# A nanobody against the strands and helix of a FeoA domain

A leucine on an exposed strand of the target, a bacterial FeoA domain protein, offers a binder both a greasy side chain to cover and a backbone to pair with. Neighbouring strands and a helix complete the site.

Target sequence: MKLTDSTADMQGRILSVGGDDHFMNRITSIGITEGTAFQTVRNDRKMPVLIYLRETLISLNRADAERIEVEAV

Starting nanobody: QVQLVESGGGLVQAGGSLRLSCAASGFTVSTNTMGWYRQAPGKQRELVAAIFSDGGTHYGDSVKGRFTISRGNAKNTVYLQMNSLSVEDTAVYYCARFEWLPADPTILRARTYWGQGTQVTVSS

Predicted complex (target, then binder):
């Protein structure tokens, strides 16, 4: 599922990151990589997606979040 | 200067309750994202709870339903009410302020500020 399909409080794992090389470099540099555990903190319509990952909060616009494949754990 | 001073920790029996306080200075609690982390010996620090400027809250799975984060805006203070405590809740608890910084043009990553911590010890 896409990260944008997740619900608040969902525990998940990153499966893959789509997009071009620039996007993939940006996302991996902040620690969003295959196999990384995360929790969806907030996912309200028309708002950035907030996640807890690698001991801090990360805000992703919805376009970026749409490129990230995840699974519920 | 941003300062966070935690208090209210101590020794409590399993099943008991404890309320932590975090007095903040150098910024306004109600317009910031605030939270609590904890770190048990030999473990990584984990996010326990967060409260956002709009009043929304978030809880880690291990504490959901037992802990409540709140704030007293007149006192510029954040609280953590901890109920139904167990030995696994034994840790140093840190109050945190989250400062949103661009990691790149379209992604924000929180930089955290935290205090000295307050010890919570739960005995069986």
């Amino acid at each position: 599922m896409k990260l944008t399909d997740s619900t608040a409080d969902m525990q998940g794992r990153i499966l893959s990151v789509g997009g071009d090389d620039h996007f993939m470099n940006r996302i991996t540099s902040i620690g969003i990589t295959e196999g990384t555990a995360f929790q969806t903190v907030r996912n309200d319509r028309k708002m950035p997606v907030l996640i807890y990952l690698r001991e801090t909060l990360i805000s992703l616009n919805r376009a970026d979040a749409e490129r990230i494949e995840v699974e519920a754990v | 200067q941003v300062q966070l001073v935690e208090s209210g920790g101590g020794l409590v029996q399993a099943g008991g309750s404890l309320r932590l306080s975090c007095a903040a200075s150098g910024f306004t609690v109600s317009t910031n994202t605030m939270g609590w982390y904890r770190q048990a010996p030999g473990k990584q620090r984990e996010l326990v709870a967060a409260i956002f400027s709009d009043g929304g809250t978030h809880y880690g799975d291990s504490v959901k339903g037992r802990f409540t984060i709140s704030r007293g805006n007149a006192k510029n203070t954040v609280y953590l009410q901890m109920n139904s405590l167990s030995v696994e809740d034994t840790a140093v608890y840190y109050c945190a302020r989250f400062e949103w910084l661009p990691a790149d043009p379209t992604i924000l990553r929180a930089r955290t500020y935290w205090g000295q911590g307050t010890q919570v010890t739960v005995s069986s």

Numbering runs sequentially along each chain, without an antibody scheme. All structures and binding outcomes here are computed rather than measured. Each variant is built from, and compared with, the best design so far, called the parent sequence.

## The face of the sheet

The first swap, F98Y, adds a hydroxyl to a CDR3 ring that rests on that leucine, target L57. Variant and parent are predicted to bind about equally, so the parent stays. Tyrosine covers the same leucine, and its hydroxyl appears to add nothing useful.

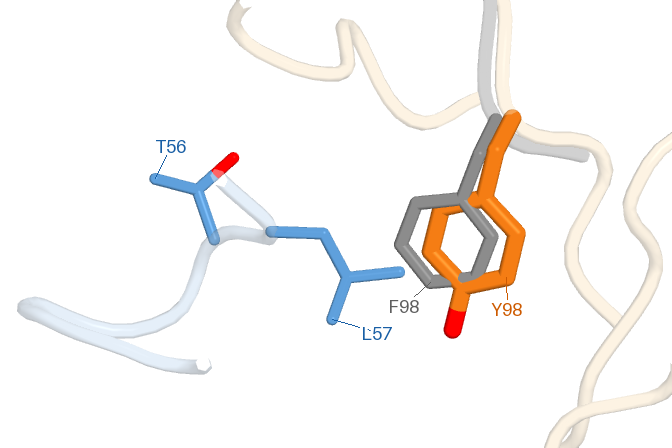
F98Y beside target T56 and L57, with the old side chain gray, the new one orange and target residues blue. Here and below, any dashes link polar atoms that lie close in one sampled model; the description keeps to bonds found in a majority of the models.

F52V/W100P replaces two binder aromatics: F52 in CDR2, lying against target V41, R42 and L50, and W100 in CDR3, covering target L57, I58 and S59. Predicted binding moves sharply downward. No reliable bound arrangement emerges. Lost aromatic surface or a proline-constrained loop could be responsible, and the pair cannot separate them.

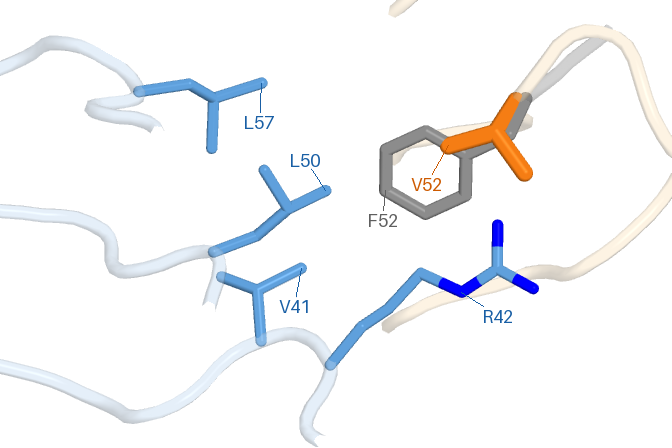
F52V overlaid on the parent pose, with target V41, R42, L50 and L57.

F52D alone puts a carboxylate in place of the ring on target V41, R42 and L50. This binder should bind far less avidly than the parent sequence. Its placement is uncertain, but any attraction to the arginine presumably fails to repay the loss of nonpolar packing.

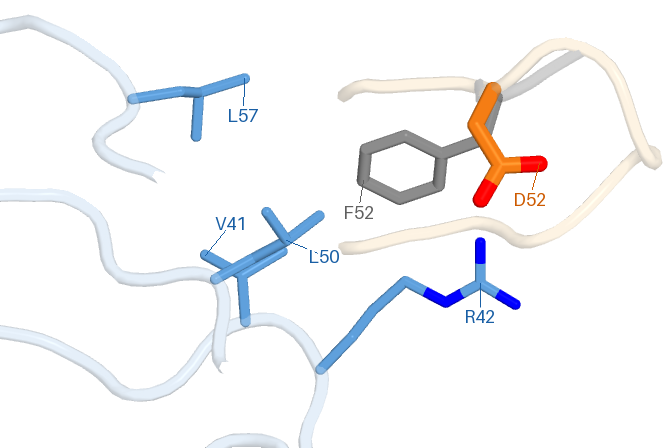
F52D overlaid on the parent pose, with target V41, R42, L50 and L57.

## The strand edge

A110L enlarges a CDR3 alanine that touches target L57 and hydrogen bonds through its backbone to target T56 and L57. With leucine in place, modelled affinity falls. The complex has no dependable geometry, so it is only an inference that the larger side chain crowds the paired backbones.

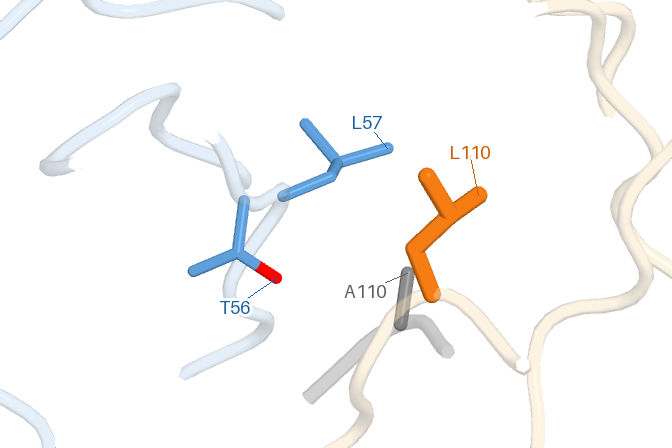
A110L beside target T56 and L57.

A110Q replaces the same alanine, next to target T56 and L57, with a long polar side chain. Following this swap, the binder is expected to bind much more weakly. Again no pose can be trusted. Since both greasy and polar replacements lose, limited room is the likeliest explanation.

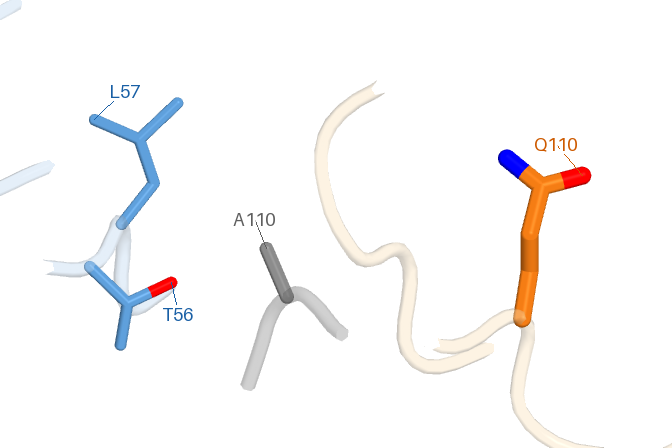
A110Q overlaid on the parent pose, with target T56 and L57.

L108Y changes a CDR3 leucine that leans on target S59 and pairs with its backbone. Against the parent sequence, the variant is predicted to bind tighter, and it becomes the new parent. Tyrosine keeps the backbone bond but not the packing, while binder R109 gains a hydrogen bond to the backbone of target I30 and contact with target I58. The benefit may therefore come indirectly, from how the loop settles.

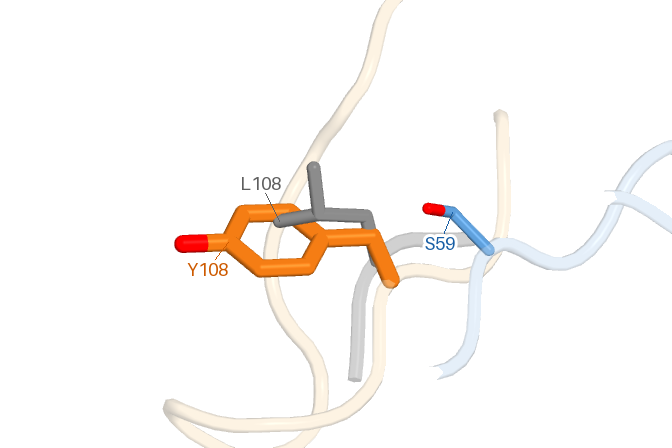
L108Y beside target S59.

## The hydrophobic centre and its flanks

F98T/W100Y alters binder F98, on target L57, together with W100, which now spans target L50, L57, I58 and S59. The computed direction of binding is downward. The nanobody shifts, with T98 reaching target L57, I58 and S59, Y100 touching only S59, and binder H58 leaving target Q39. Poorer coverage of the leucines by position 100 may contribute, though neither swap is isolated.

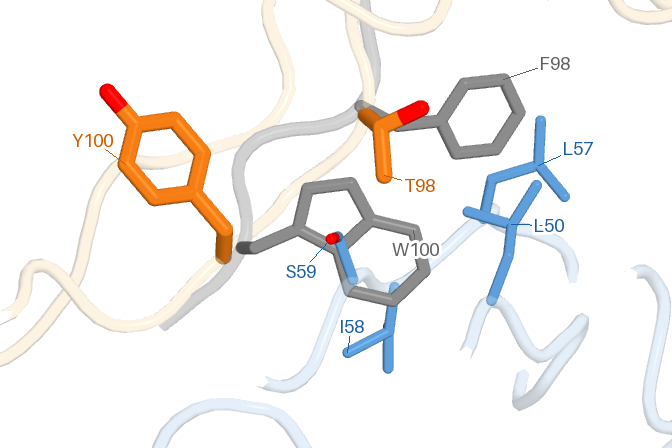
F98T/W100Y with target L50, L57, I58 and S59, the parent overlaid on the new pose.

F52W widens the binder ring that sits on target V41, R42 and L50. The variant is expected to bind far less avidly than its parent. Tryptophan meets the same residues, yet binder Y37 loses its hydrogen bond to the backbone of target E55, and binder R109 lets go of target I30. Local contacts do not explain so large a drop; the extra bulk may disturb the overall seating.

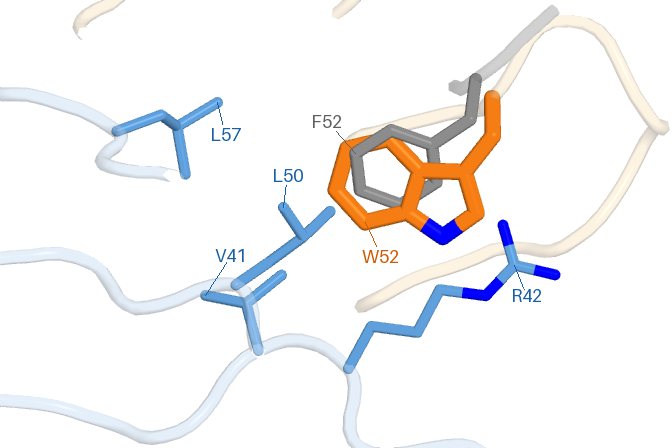
F52W among target V41, R42, L50 and L57.

Y59K/R109L pairs a CDR2 position that grazes target D9 and Q39 with a CDR3 arginine that contacts target I30, T56 and I58 and hydrogen bonds to the backbones of target I30 and R54. With both swaps, predicted affinity falls. Binder K59 stays peripheral, and L109 keeps the packing without the hydrogen bonds. The salt bridge from binder K64 to target D9 also disappears, so either swap could carry the cost.

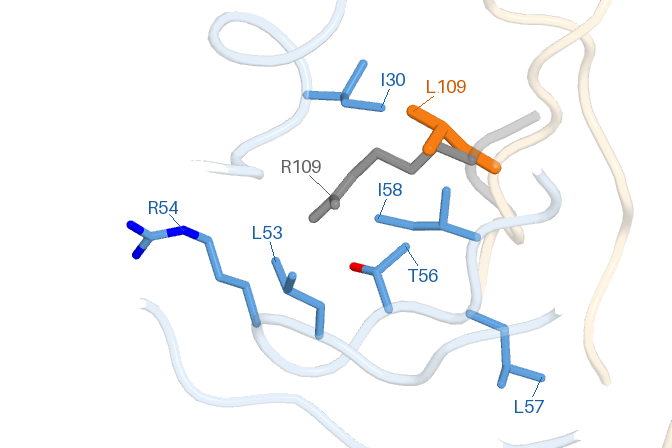
R109L among target I30, R54, T56 and I58.

## CDR3 between helix and sheet

A103I enlarges a binder alanine that only just reaches I30 on the target helix. Following the swap, the binder is modelled to bind more strongly, and I103 is carried forward. Isoleucine now lies against target I30, while binder I107 gives up that contact. The branched side chain plausibly covers this nonpolar spot better than a methyl group can.

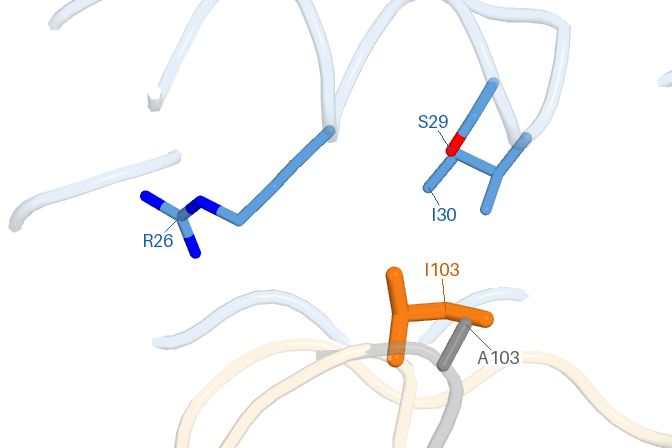
A103I beside target R26, S29 and I30.

F98A/W100F shrinks binder F98, on target L57, and W100, on target L57, I58 and S59. Compared with the parent sequence, the variant binds tighter in the prediction, and both swaps are kept. A98 hardly reaches target L57, whereas F100 covers target L50 and L57. The backbone of binder R45 also gains hydrogen bonds to target Y52 and E55. Less bulk may let the framework settle closer, but the credit belongs to the pair.

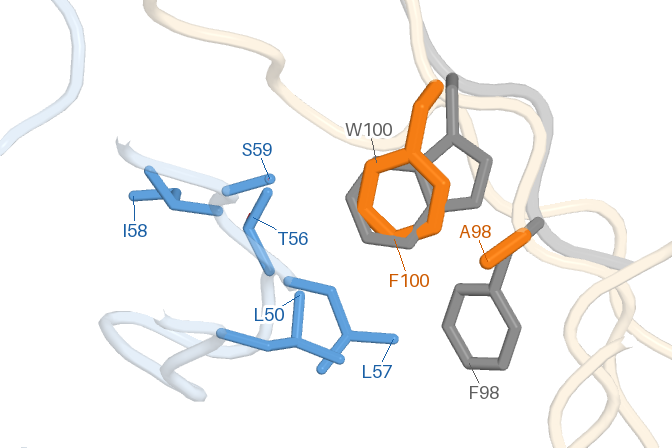
F98A/W100F with target L50, T56, L57, I58 and S59.

I107S puts a small polar residue where the binder's isoleucine meets target I27 and L60. Expected binding turns steeply downward. The variant cannot be placed with confidence, and serine probably leaves this hydrophobic patch without a suitable partner.

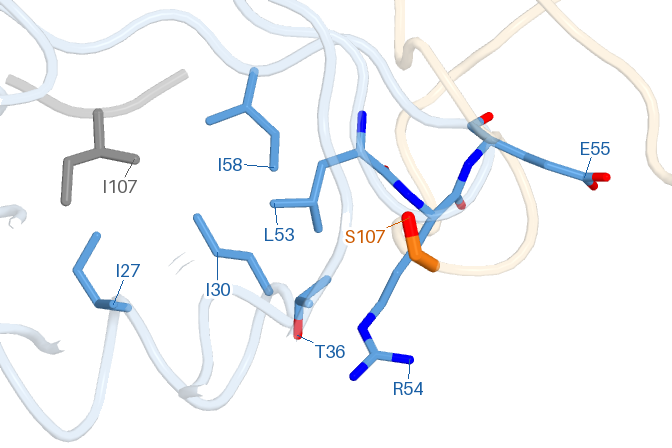
I107S overlaid on the parent pose, with target residues including I27, I30 and I58.

F100S removes the binder ring from target L50 and L57. This variant is predicted to bind much less avidly than the parent sequence. Serine merely brushes target S59, and the nanobody moves so that its T33 and Y37 meet the leucines instead. These substitutes apparently cannot replace a nonpolar ring at position 100.

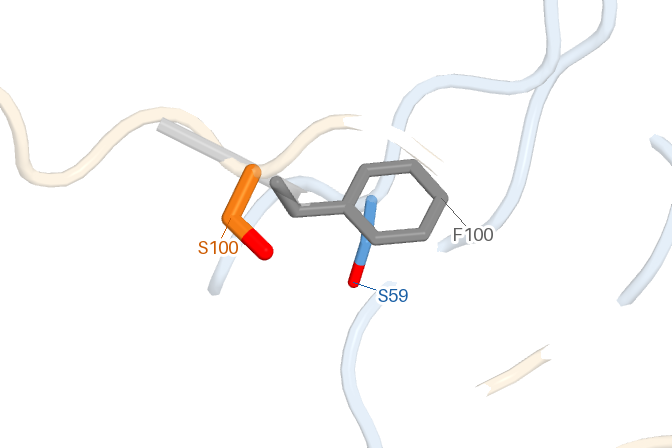
F100S beside target S59, the parent overlaid on the new pose.

## The polar rim

H58W replaces a CDR2 histidine that contacts target D9, Q39 and V41, hydrogen bonding to Q39 and to the V41 backbone. When tryptophan goes in, computed affinity falls a long way. The new ring still touches target Q39 and V41, but bonds to the backbone of target A8 instead. Histidine's compact shape and particular hydrogen bonds seem to suit this site better.

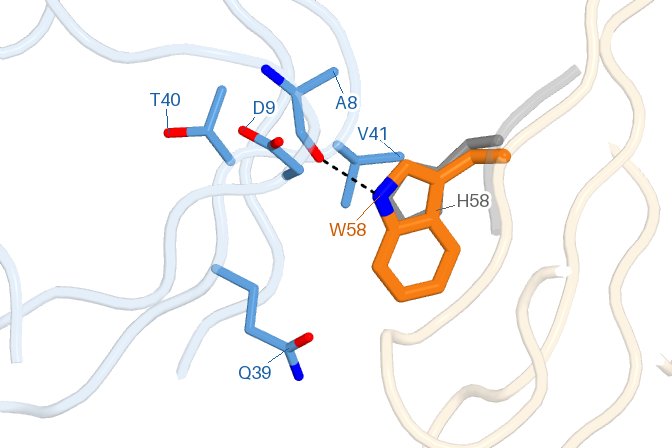
H58W among target A8, D9, Q39, T40 and V41.

D104S removes the charge from a CDR3 residue resting against target R26. Following this swap, predicted binding is stronger, and serine joins the parent sequence. It touches the same arginine, so the contacts do not explain the gain. The aspartate had already lost its initial salt bridge to R26 and, in an earlier parent, approached target D64, so relief of repulsion is one possibility.

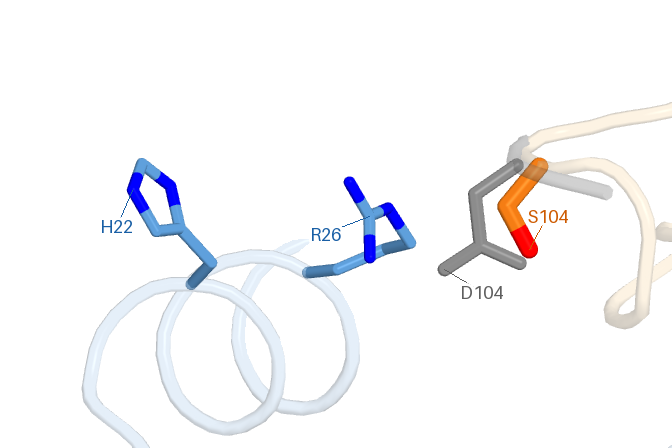
D104S beside target H22 and R26.

R109M exchanges the binder arginine, now touching only target T56, for a long uncharged side chain. Variant and parent are expected to bind about the same, and arginine stays. Methionine contacts target I30 as well as T56, suggesting that the charge is dispensable in this setting.

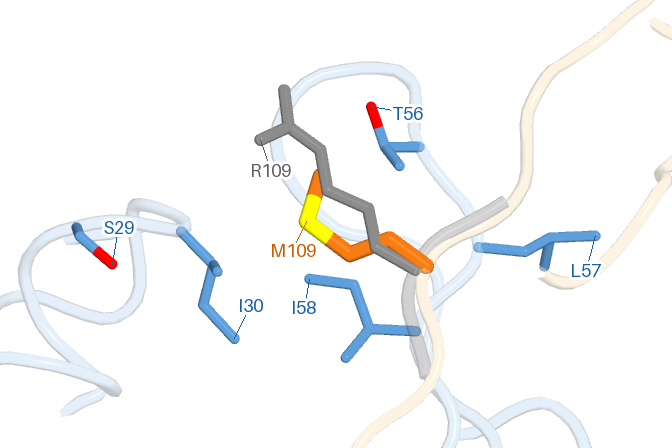
R109M among target S29, I30, T56, L57 and I58.

## The whole interface

The best design carries F98A/W100F/A103I/D104S/L108Y and is predicted to bind far better than the starting nanobody, with a confidently modelled interface.

Final sequence: QVQLVESGGGLVQAGGSLRLSCAASGFTVSTNTMGWYRQAPGKQRELVAAIFSDGGTHYGDSVKGRFTISRGNAKNTVYLQMNSLSVEDTAVYYCARAEFLPISPTIYRARTYWGQGTQVTVSS

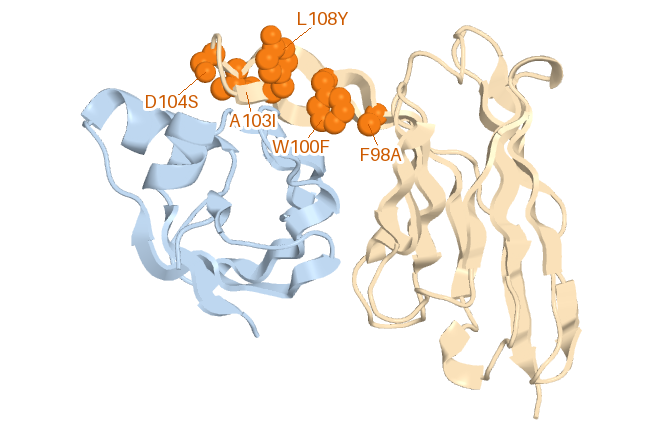
The final complex, with the target pale blue, the binder pale orange and side chains that differ from the start as orange spheres.

The predictions favor a CDR3 that pairs with the target backbone, binder T106, Y108 and A110 meeting target N61, S59 and L57 respectively. Position 110 does best kept small, and tyrosine is preferred to leucine at 108. Around this pairing they favor nonpolar side chains of fitting size: phenylalanine at 52 over target V41, R42 and L50, phenylalanine at 100 with alanine at 98 by target L50 and L57, and isoleucines at 103 and 107 against target I30 and L60. At the rim they favor a hydrogen-bonding histidine at 58 and serine over aspartate at 104, while 109 accepts arginine or methionine.

They disfavor small polar residues at binder positions 52, 100 and 107, tryptophan at 52 or 58, and longer side chains at 110. Added nonpolar bulk appears to pay where the binder falls short of the target, as at 103, and to cost where the fit is already close.